Interviewer: The target is a PD-(D/E)XK nuclease family transposase from Eubacteriales: MRGLLDPKMDFVFKNIFGNEKNPKILISFLNATLKPQYLIHFIEIPKLEEGSDEKDMLVNWVEFLRDPESERVRSLEMNIEEIRQAKDELIKMSNDDTQRQIYEMRAKTLKDKVSALNEAERKGIEKGIEKGEKNKAIEIAKSLLDVLDLETIALKTGLSEDEITNLK

The starting nanobody, numbered sequentially rather than by an antibody scheme, is: EVQLVESGGGVVQPGGSLRLSCAASGFTVSGKLLYWYRQAAGIERELIAAIVGSSYIYYVDSVKGRFTISRDNSENTMYLQMNSLRAEDTGLYYCATLLFGYSGGLLQYWGQGTLVTVSS

A model of the two together, with the target as the first chain:
């Protein structure tokens, strides 16, 4: 059996939670998100050691999204209709050759975008390091203008004599 | 960065109408899961309406036929048209979205809310 598609991908998420044939999936999910009364940009599942948390639907839905093949989700789908329905839809998508081809194409596009963003960030860091090194050399040269001649300052800082002359 | 800004709240008499707006920045609203919820004093948050994908729209029973959720992709804005307003519709109205972060975590965003007061 091929593995399940990642329900966190936008394409997969929309097909599960925006499925009008299974409206209770969306309703259960959104109502779960209304229980927390704090500002959070990132939701992590806490480990709960007491009072098994089948009543905490936010934890249940986050675990489904994180690892739909986990033992916790297998237990949840036996007891919670909305999670079972979401799992069934994910299985249907995961075994559909057309949907799997769309998923793989979109996953590749996302990987390419992430790679491009990482390269742009690396290039920006490199430019910042180069600028910082030059600014430091300029500060050193300024401190030496009253003490050393231009030739010596250029040798010690790596700046051209023209650049040092313009600091005066 | 992702931001949602609600507007359009105010004081209105019973039977009146208001149109709430939810202007989004930092992401494109097209195809996203967007929703409205409200909170009145002493009452738990209540899901009002949601839109996901191209066509699926949900309304809570108490607002069906009176409220209409919509999305304008060219304005990057979601709307809630509220007609036939009642005193029990009074509350702070929020728009919200759920997005997935780089590490695969679930990120929830909402605005500061806009106050709707329905009174004689």
């Amino acid at each position: 059996m091929r593995g399940l598609l990642d329900p966190k991908m936008d394409f997969v998420f929309k097909n599960i939670f925006g499925n009008e044939k299974n409206p209770k999936i969306l309703i259960s999910f959104l109502n779960a998100t209304l229980k927390p009364q704090y500002l959070i940009h990132f939701i992590e599942i806490p480990k709960l050691e007491e009072g098994s948390d089948e009543k905490d639907m936010l934890v249940n839905w986050v675990e489904f999204l994180r690892d739909p093949e986990s033992e916790r989700v297998r237990s949840l789908e036996m007891n919670i209709e909305e999670i079972r329905q979401a799992k069934d839809e994910l299985i249907k998508m995961s075994n559909d050759d057309t949907q799997r081809q769309i998923y793989e194409m979109r996953a590749k596009t996302l990987k390419d975008k992430v790679s491009a963003l990482n390269e742009a960030e690396r290039k920006g860091i490199e430019k910042g390091i180069e600028k910082g090194e030059k600014n430091k050399a300029i500060e050193i040269a300024k401190s030496l203008l009253d003490v050393l001649d231009l030739e010596t300052i250029a040798l010690k800082t790596g700046l051209s004599e023209d650049e040092i002359t313009n600091l005066k | 960065e992702v931001q949602l800004v609600e507007s359009g709240g105010g004081v209105v008499q019973p039977g009146g109408s208001l149109r709430l707006s939810c202007a989004a920045s930092g992401f494109t609203v097209s195809g996203k899961l967007l929703y409205w919820y409200r909170q009145a004093a002493g009452i738990e948050r209540e899901l009002i309406a949601a839109i996901v994908g191209s066509s699926y729209i949900y309304y809570v029973d108490s607002v069906k036929g009176r409220f209409t959720i919509s999305r304008d992709n060219s304005e990057n804005t979601m709307y809630l048209q509220m007609n036939s307003l009642r005193a029990e519709d009074t509350g702070l109205y929020y728009c919200a979205t759920l997005l997935f972060g780089y590490s695969g975590g679930l990120l929830q965003y909402w605005g500061q809310g806009t106050l709707v007061t329905v009174s004689s």

Designer: All structures and binding outcomes here are computed predictions, not measurements.

Interviewer: In the binder, L33 rests against target F13, L26, F29 and L30, while G105 grazes target F42. Does L33V/G105Y bind more tightly than the start?

Designer: No, predicted binding is essentially unchanged, so the start remains our reference. The pose shifts, with V33 only brushing target F13 and Y105 skimming target D149. Binder Q108 gains a backbone hydrogen bond to target H41, perhaps offsetting lost packing.

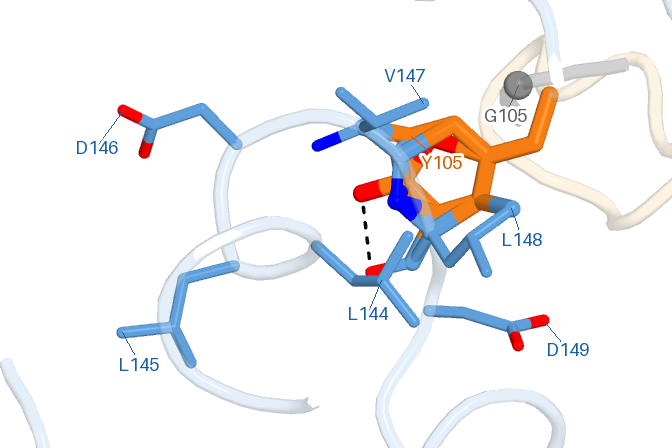
G105Y beside target L144 through D149, with the old side chain gray, the new one orange and target residues blue. Throughout, dashed lines are the polar contacts of just the one model drawn; the text counts only contacts that most of the models share.

Interviewer: Binder L107 lies on target H41 and F42. After L107T, is binding more or less avid?

Designer: Apparently neither; modelled binding looks unchanged, and L107 stays. Threonine keeps only the H41 contact, suggesting that leucine's greasy bulk adds little here.

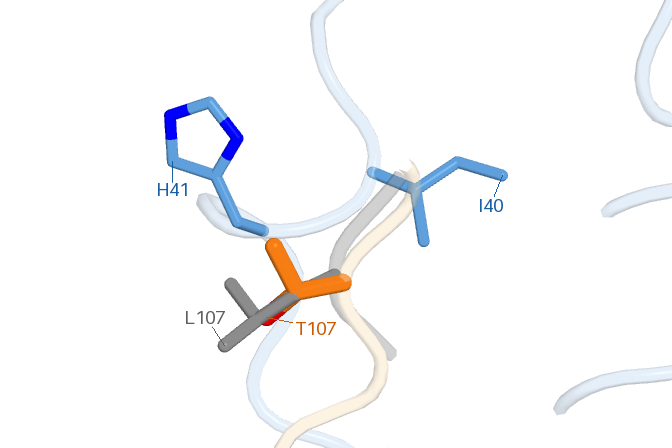
L107T beside target I40 and H41.

Interviewer: V52, in the binder's CDR2 loop, touches target G18. Is V52F something I'd regret ordering?

Designer: No, it improves predicted binding and becomes the reference. F52 reaches target F13, K14, F17, G18 and L26, and binder Y56 and Q108 gain hydrogen bonds. Glycine has no side chain, so the ring probably fills a hollow beside G18 that valine leaves open.

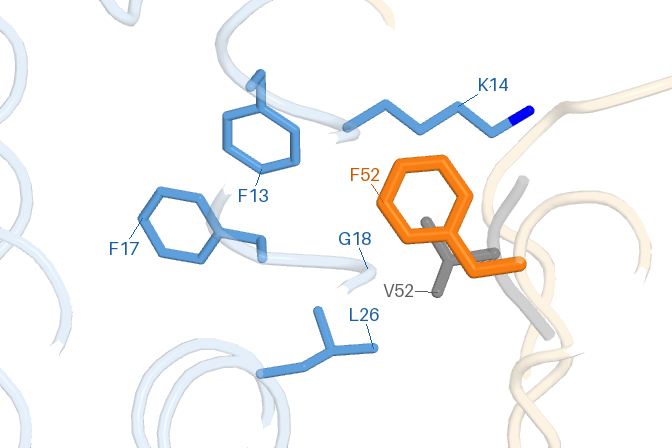
V52F with target F13, K14, F17, G18 and L26.

Interviewer: F52R puts arginine in place of the ring touching that patch. Briefly, how does it change binding?

Designer: It sharply erodes predicted binding, so F52 stays. No reliable pose emerges, but a charge plausibly suits neither those hydrophobic residues nor the target's positive K14.

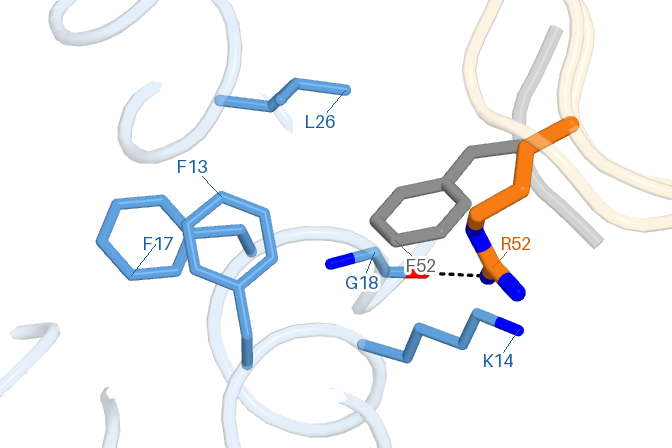
F52R with target F13, K14, F17, G18 and L26.

Interviewer: Binder L33, in CDR1, now contacts target L26 and L30. Does L33Q bind more tightly than the reference?

Designer: No; computed binding is far weaker, and L33 is kept. The binder cannot be placed with confidence. Since the earlier variant carrying valine is tolerated, the likely problem is a polar amide against two leucines.

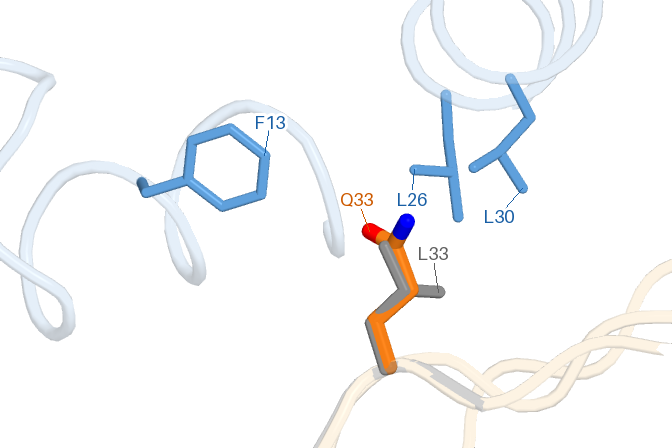
L33Q laid onto the earlier pose, near target F13, L26 and L30.

Interviewer: F100, in the binder's CDR3, sits against target K8 and F13. After F100A, does it bind more or less avidly?

Designer: Less avidly, the prediction suggests, so F100 remains. Alanine makes no consistent contact and is presumably too short, although binder L106 now reaches target F13.

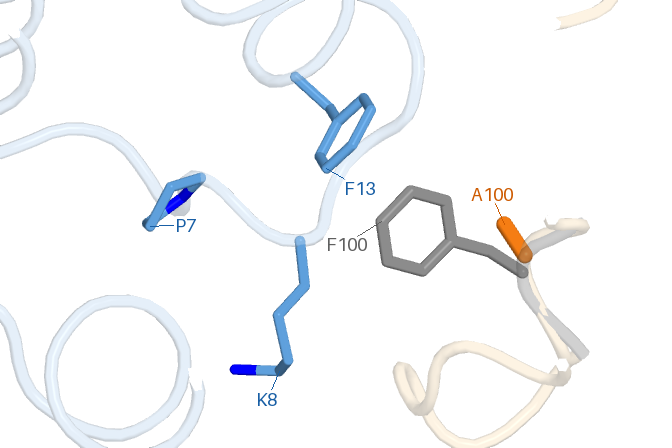
F100A near target P7, K8 and F13.

Interviewer: Back to binder F52, spanning target F13, K14, F17, G18 and L26. Would I regret ordering F52I?

Designer: Probably; predicted binding gets worse, and the reference stands. Isoleucine holds only F13 and K14, the pose moves, and binder Y56 and Q108 each lose a hydrogen bond. Being hydrophobic seems insufficient without the ring's reach.

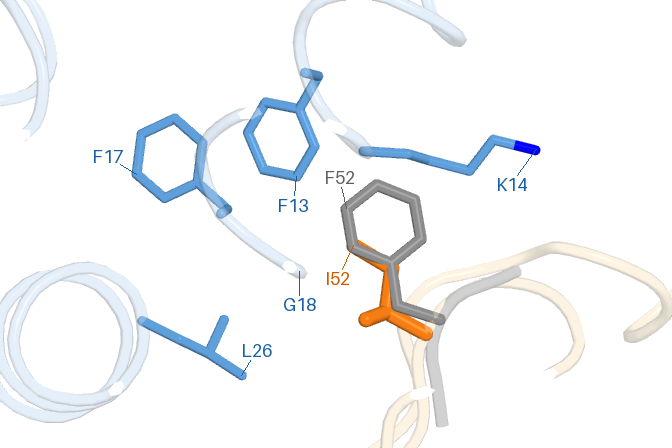
F52I with target F13, K14, F17, G18 and L26.

Interviewer: F100Y adds a hydroxyl to the binder ring touching target K8 and F13. What happens to binding?

Designer: It weakens in the prediction, so phenylalanine stays. Tyrosine keeps K8 but loses F13, perhaps because burying its hydroxyl is costly. Alanine also loses F13, which points to that contact mattering.

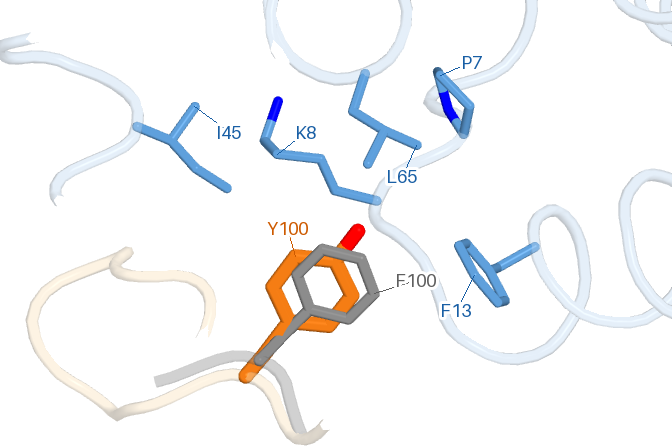
F100Y among target P7, K8, F13, I45 and L65.

Interviewer: Binder Y58, in CDR2, leans on target I27. Does Y58I bind more tightly?

Designer: No, modelled binding is about the same, and Y58 is retained. Isoleucine touches target L26 as well as I27, but binder Y56 and Q108 each give up a hydrogen bond. The gains and losses may cancel.

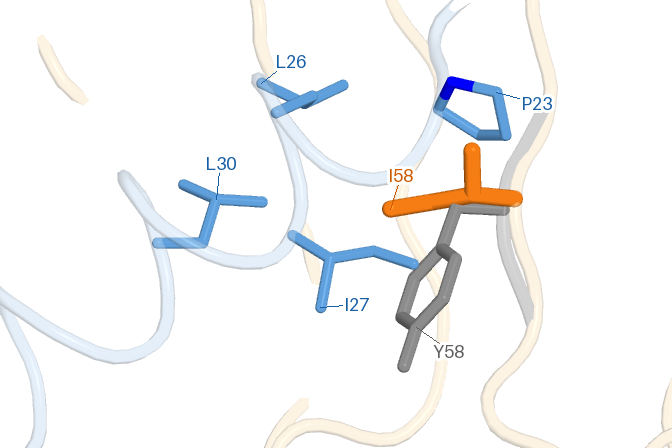
Y58I beside target P23, L26, I27 and L30.

Interviewer: Binder L106 contacts target F29 and pairs backbones with target I43, while F52 covers the patch around target G18. After F52V/L106N, is binding more or less avid?

Designer: Much less avid, by prediction, so neither mutation is kept. In a shifted pose, V52 touches just target G18 and L26, and N106 merely grazes target I40, with the backbone pairing gone. Two hydrophobic anchors probably weaken together, though L106N's own share is unclear.

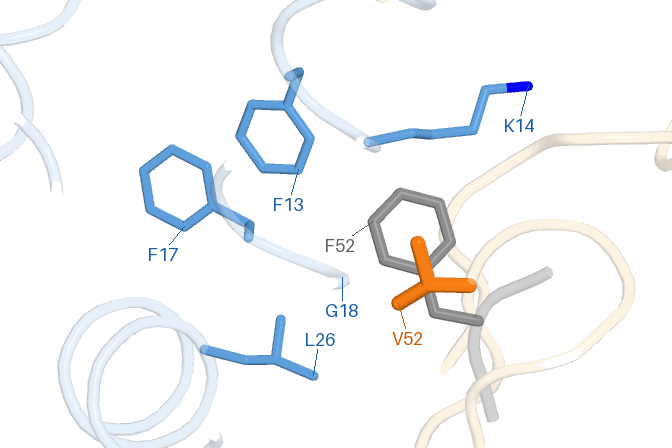
F52V with target F13, K14, F17, G18 and L26.

Interviewer: Binder S55 skims target E20, and binder Y102 rests on target L117. Is S55Y/Y102W an order I'd regret?

Designer: Probably; computed binding worsens, and the reference holds. Y55 still hardly reaches E20, W102 lies against target L148 and D149, and binder W110 loses target H41. These contacts don't clearly explain the decline or single out either mutation.

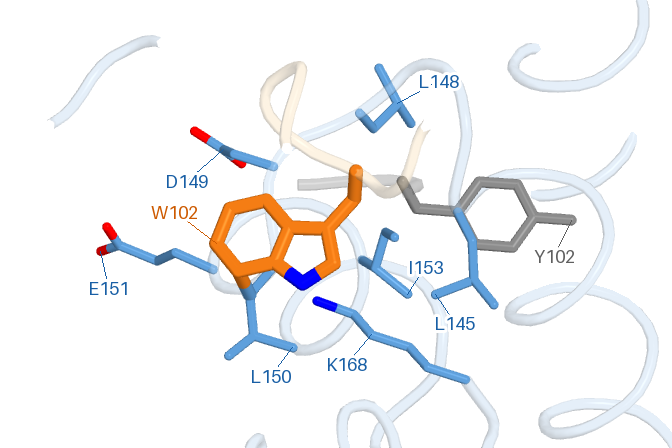
Y102W near target L145, L148, D149 and L150.

Interviewer: Binder Y56 touches target G18, N19, E20, P23 and L26 and hydrogen-bonds to P23's backbone. Binder G104 brushes target K8 and I45. How does Y56F/G104D change binding?

Designer: It boosts predicted binding, and both mutations join the reference. F56 keeps the same packing without the hydrogen bond. D104 settles against target K8 and P46 and forms a backbone hydrogen bond with target I45. Longer backbone pairing and an acid near lysine could both help, but neither mutation is isolated.

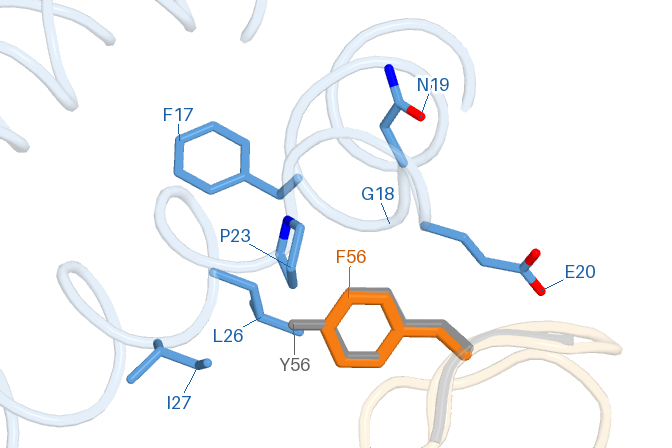
Y56F with target G18, N19, E20, P23 and L26.

Interviewer: Binder Y35, in CDR1, meets target L30. Does Y35L bind more tightly than this reference?

Designer: No, expected binding is essentially unchanged, so Y35 stays. Leucine still meets L30, while neighboring contacts rearrange. An aromatic ring seems optional here.

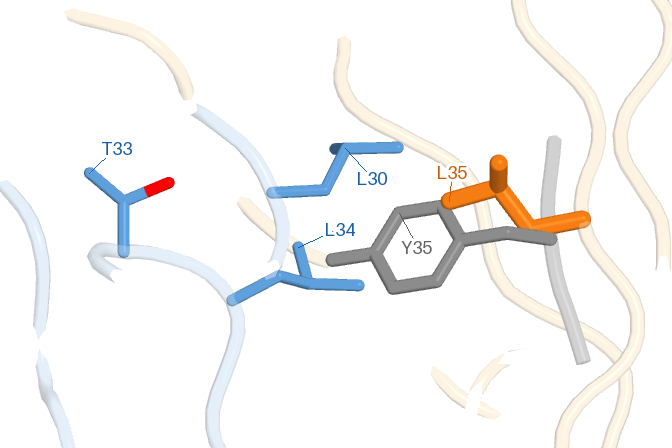
Y35L beside target L30, T33 and L34.

Interviewer: Binder F52 and F56 share target G18 and L26, within a surface running from F13 to L26. After F52I/F56Y, does it bind more or less avidly?

Designer: Far less avidly, it seems from the prediction, and both phenylalanines remain. I52 reaches only target F13 and K14, while Y56 lacks the contacts with target N19 and P23. F52I alone is already unfavorable, so it probably explains part of the loss.

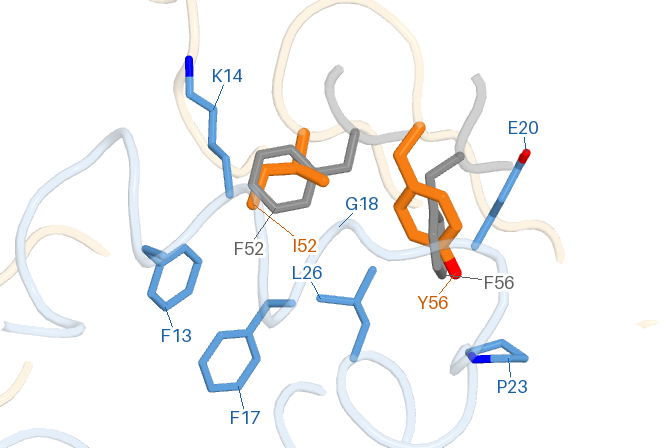
F52I/F56Y with target F13, K14, F17, G18, E20, P23 and L26.

Interviewer: Binder G105 grazes target F42 and I43, and binder Q108 hydrogen-bonds to target T33, I40 and H41. Would I regret G105I/Q108L?

Designer: Not really; predicted binding is unchanged, though the pair isn't carried forward. I105 touches target E44. L108 keeps the backbone bond to H41 and nestles against target T33 and I43, so packing may replace the lost hydrogen bonds.

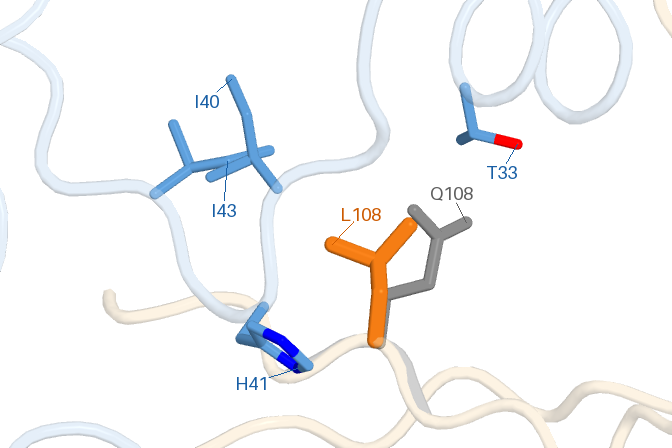
Q108L among target T33, I40, H41 and I43.

Interviewer: Binder L107 now rests on target F42. Briefly, what does L107Q do to binding?

Designer: It boosts computed binding and becomes the reference. Glutamine also rests on F42, so the contacts don't explain the gain. Possibly this position is partly exposed and suits a long polar side chain, whereas the shorter threonine loses F42 and brings no benefit.

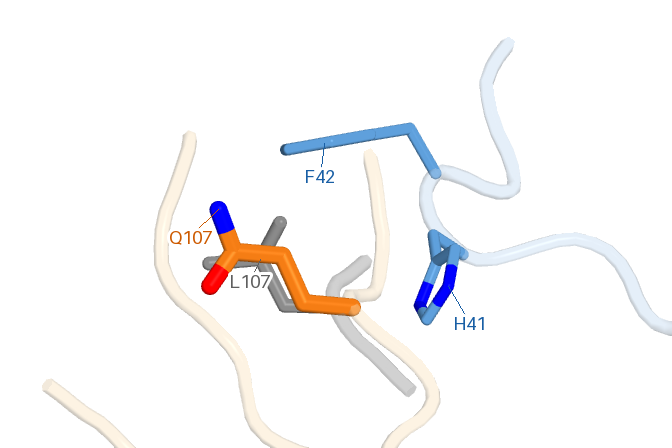
L107Q beside target H41 and F42.

Interviewer: Which design comes out best overall?

Designer: The one carrying V52F/Y56F/G104D/L107Q. It is predicted to bind far better than the start, with moderate confidence in its interface. Its sequence is: EVQLVESGGGVVQPGGSLRLSCAASGFTVSGKLLYWYRQAAGIERELIAAIFGSSFIYYVDSVKGRFTISRDNSENTMYLQMNSLRAEDTGLYYCATLLFGYSDGLQQYWGQGTLVTVSS

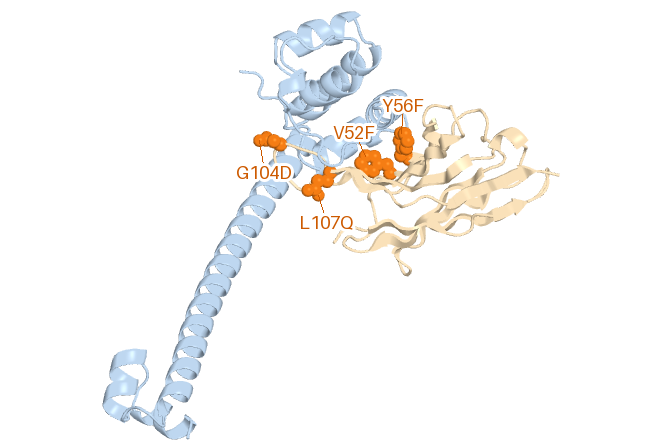
The final complex, target pale blue and binder pale orange, with side chains that differ from the start as orange spheres.

Interviewer: What does this target want from a binder?

Designer: The predictions favor hydrophobic cover for the target's helical surface from F13 to L34. On the binder, that means phenylalanine at 52 and 100, a nonpolar residue at 33, and an aromatic ring retained at 56. Framework Y37, R45, L47 and W110 extend the interface across target L30 to H41.

They also favor CDR3 pairing its backbone with the target's loop: binder 104, 106 and 108 against target I45, I43 and H41, respectively. The best design has aspartate at 104, introduced together with F56, plus leucine at 106 and glutamine at 107. The side chains at binder 35, 58, 105 and 108 appear more forgiving.

They disfavor smaller or charged residues at binder 52, glutamine at 33, and removing or hydroxylating the ring at 100. The pairs F52V/L106N and S55Y/Y102W also look best avoided.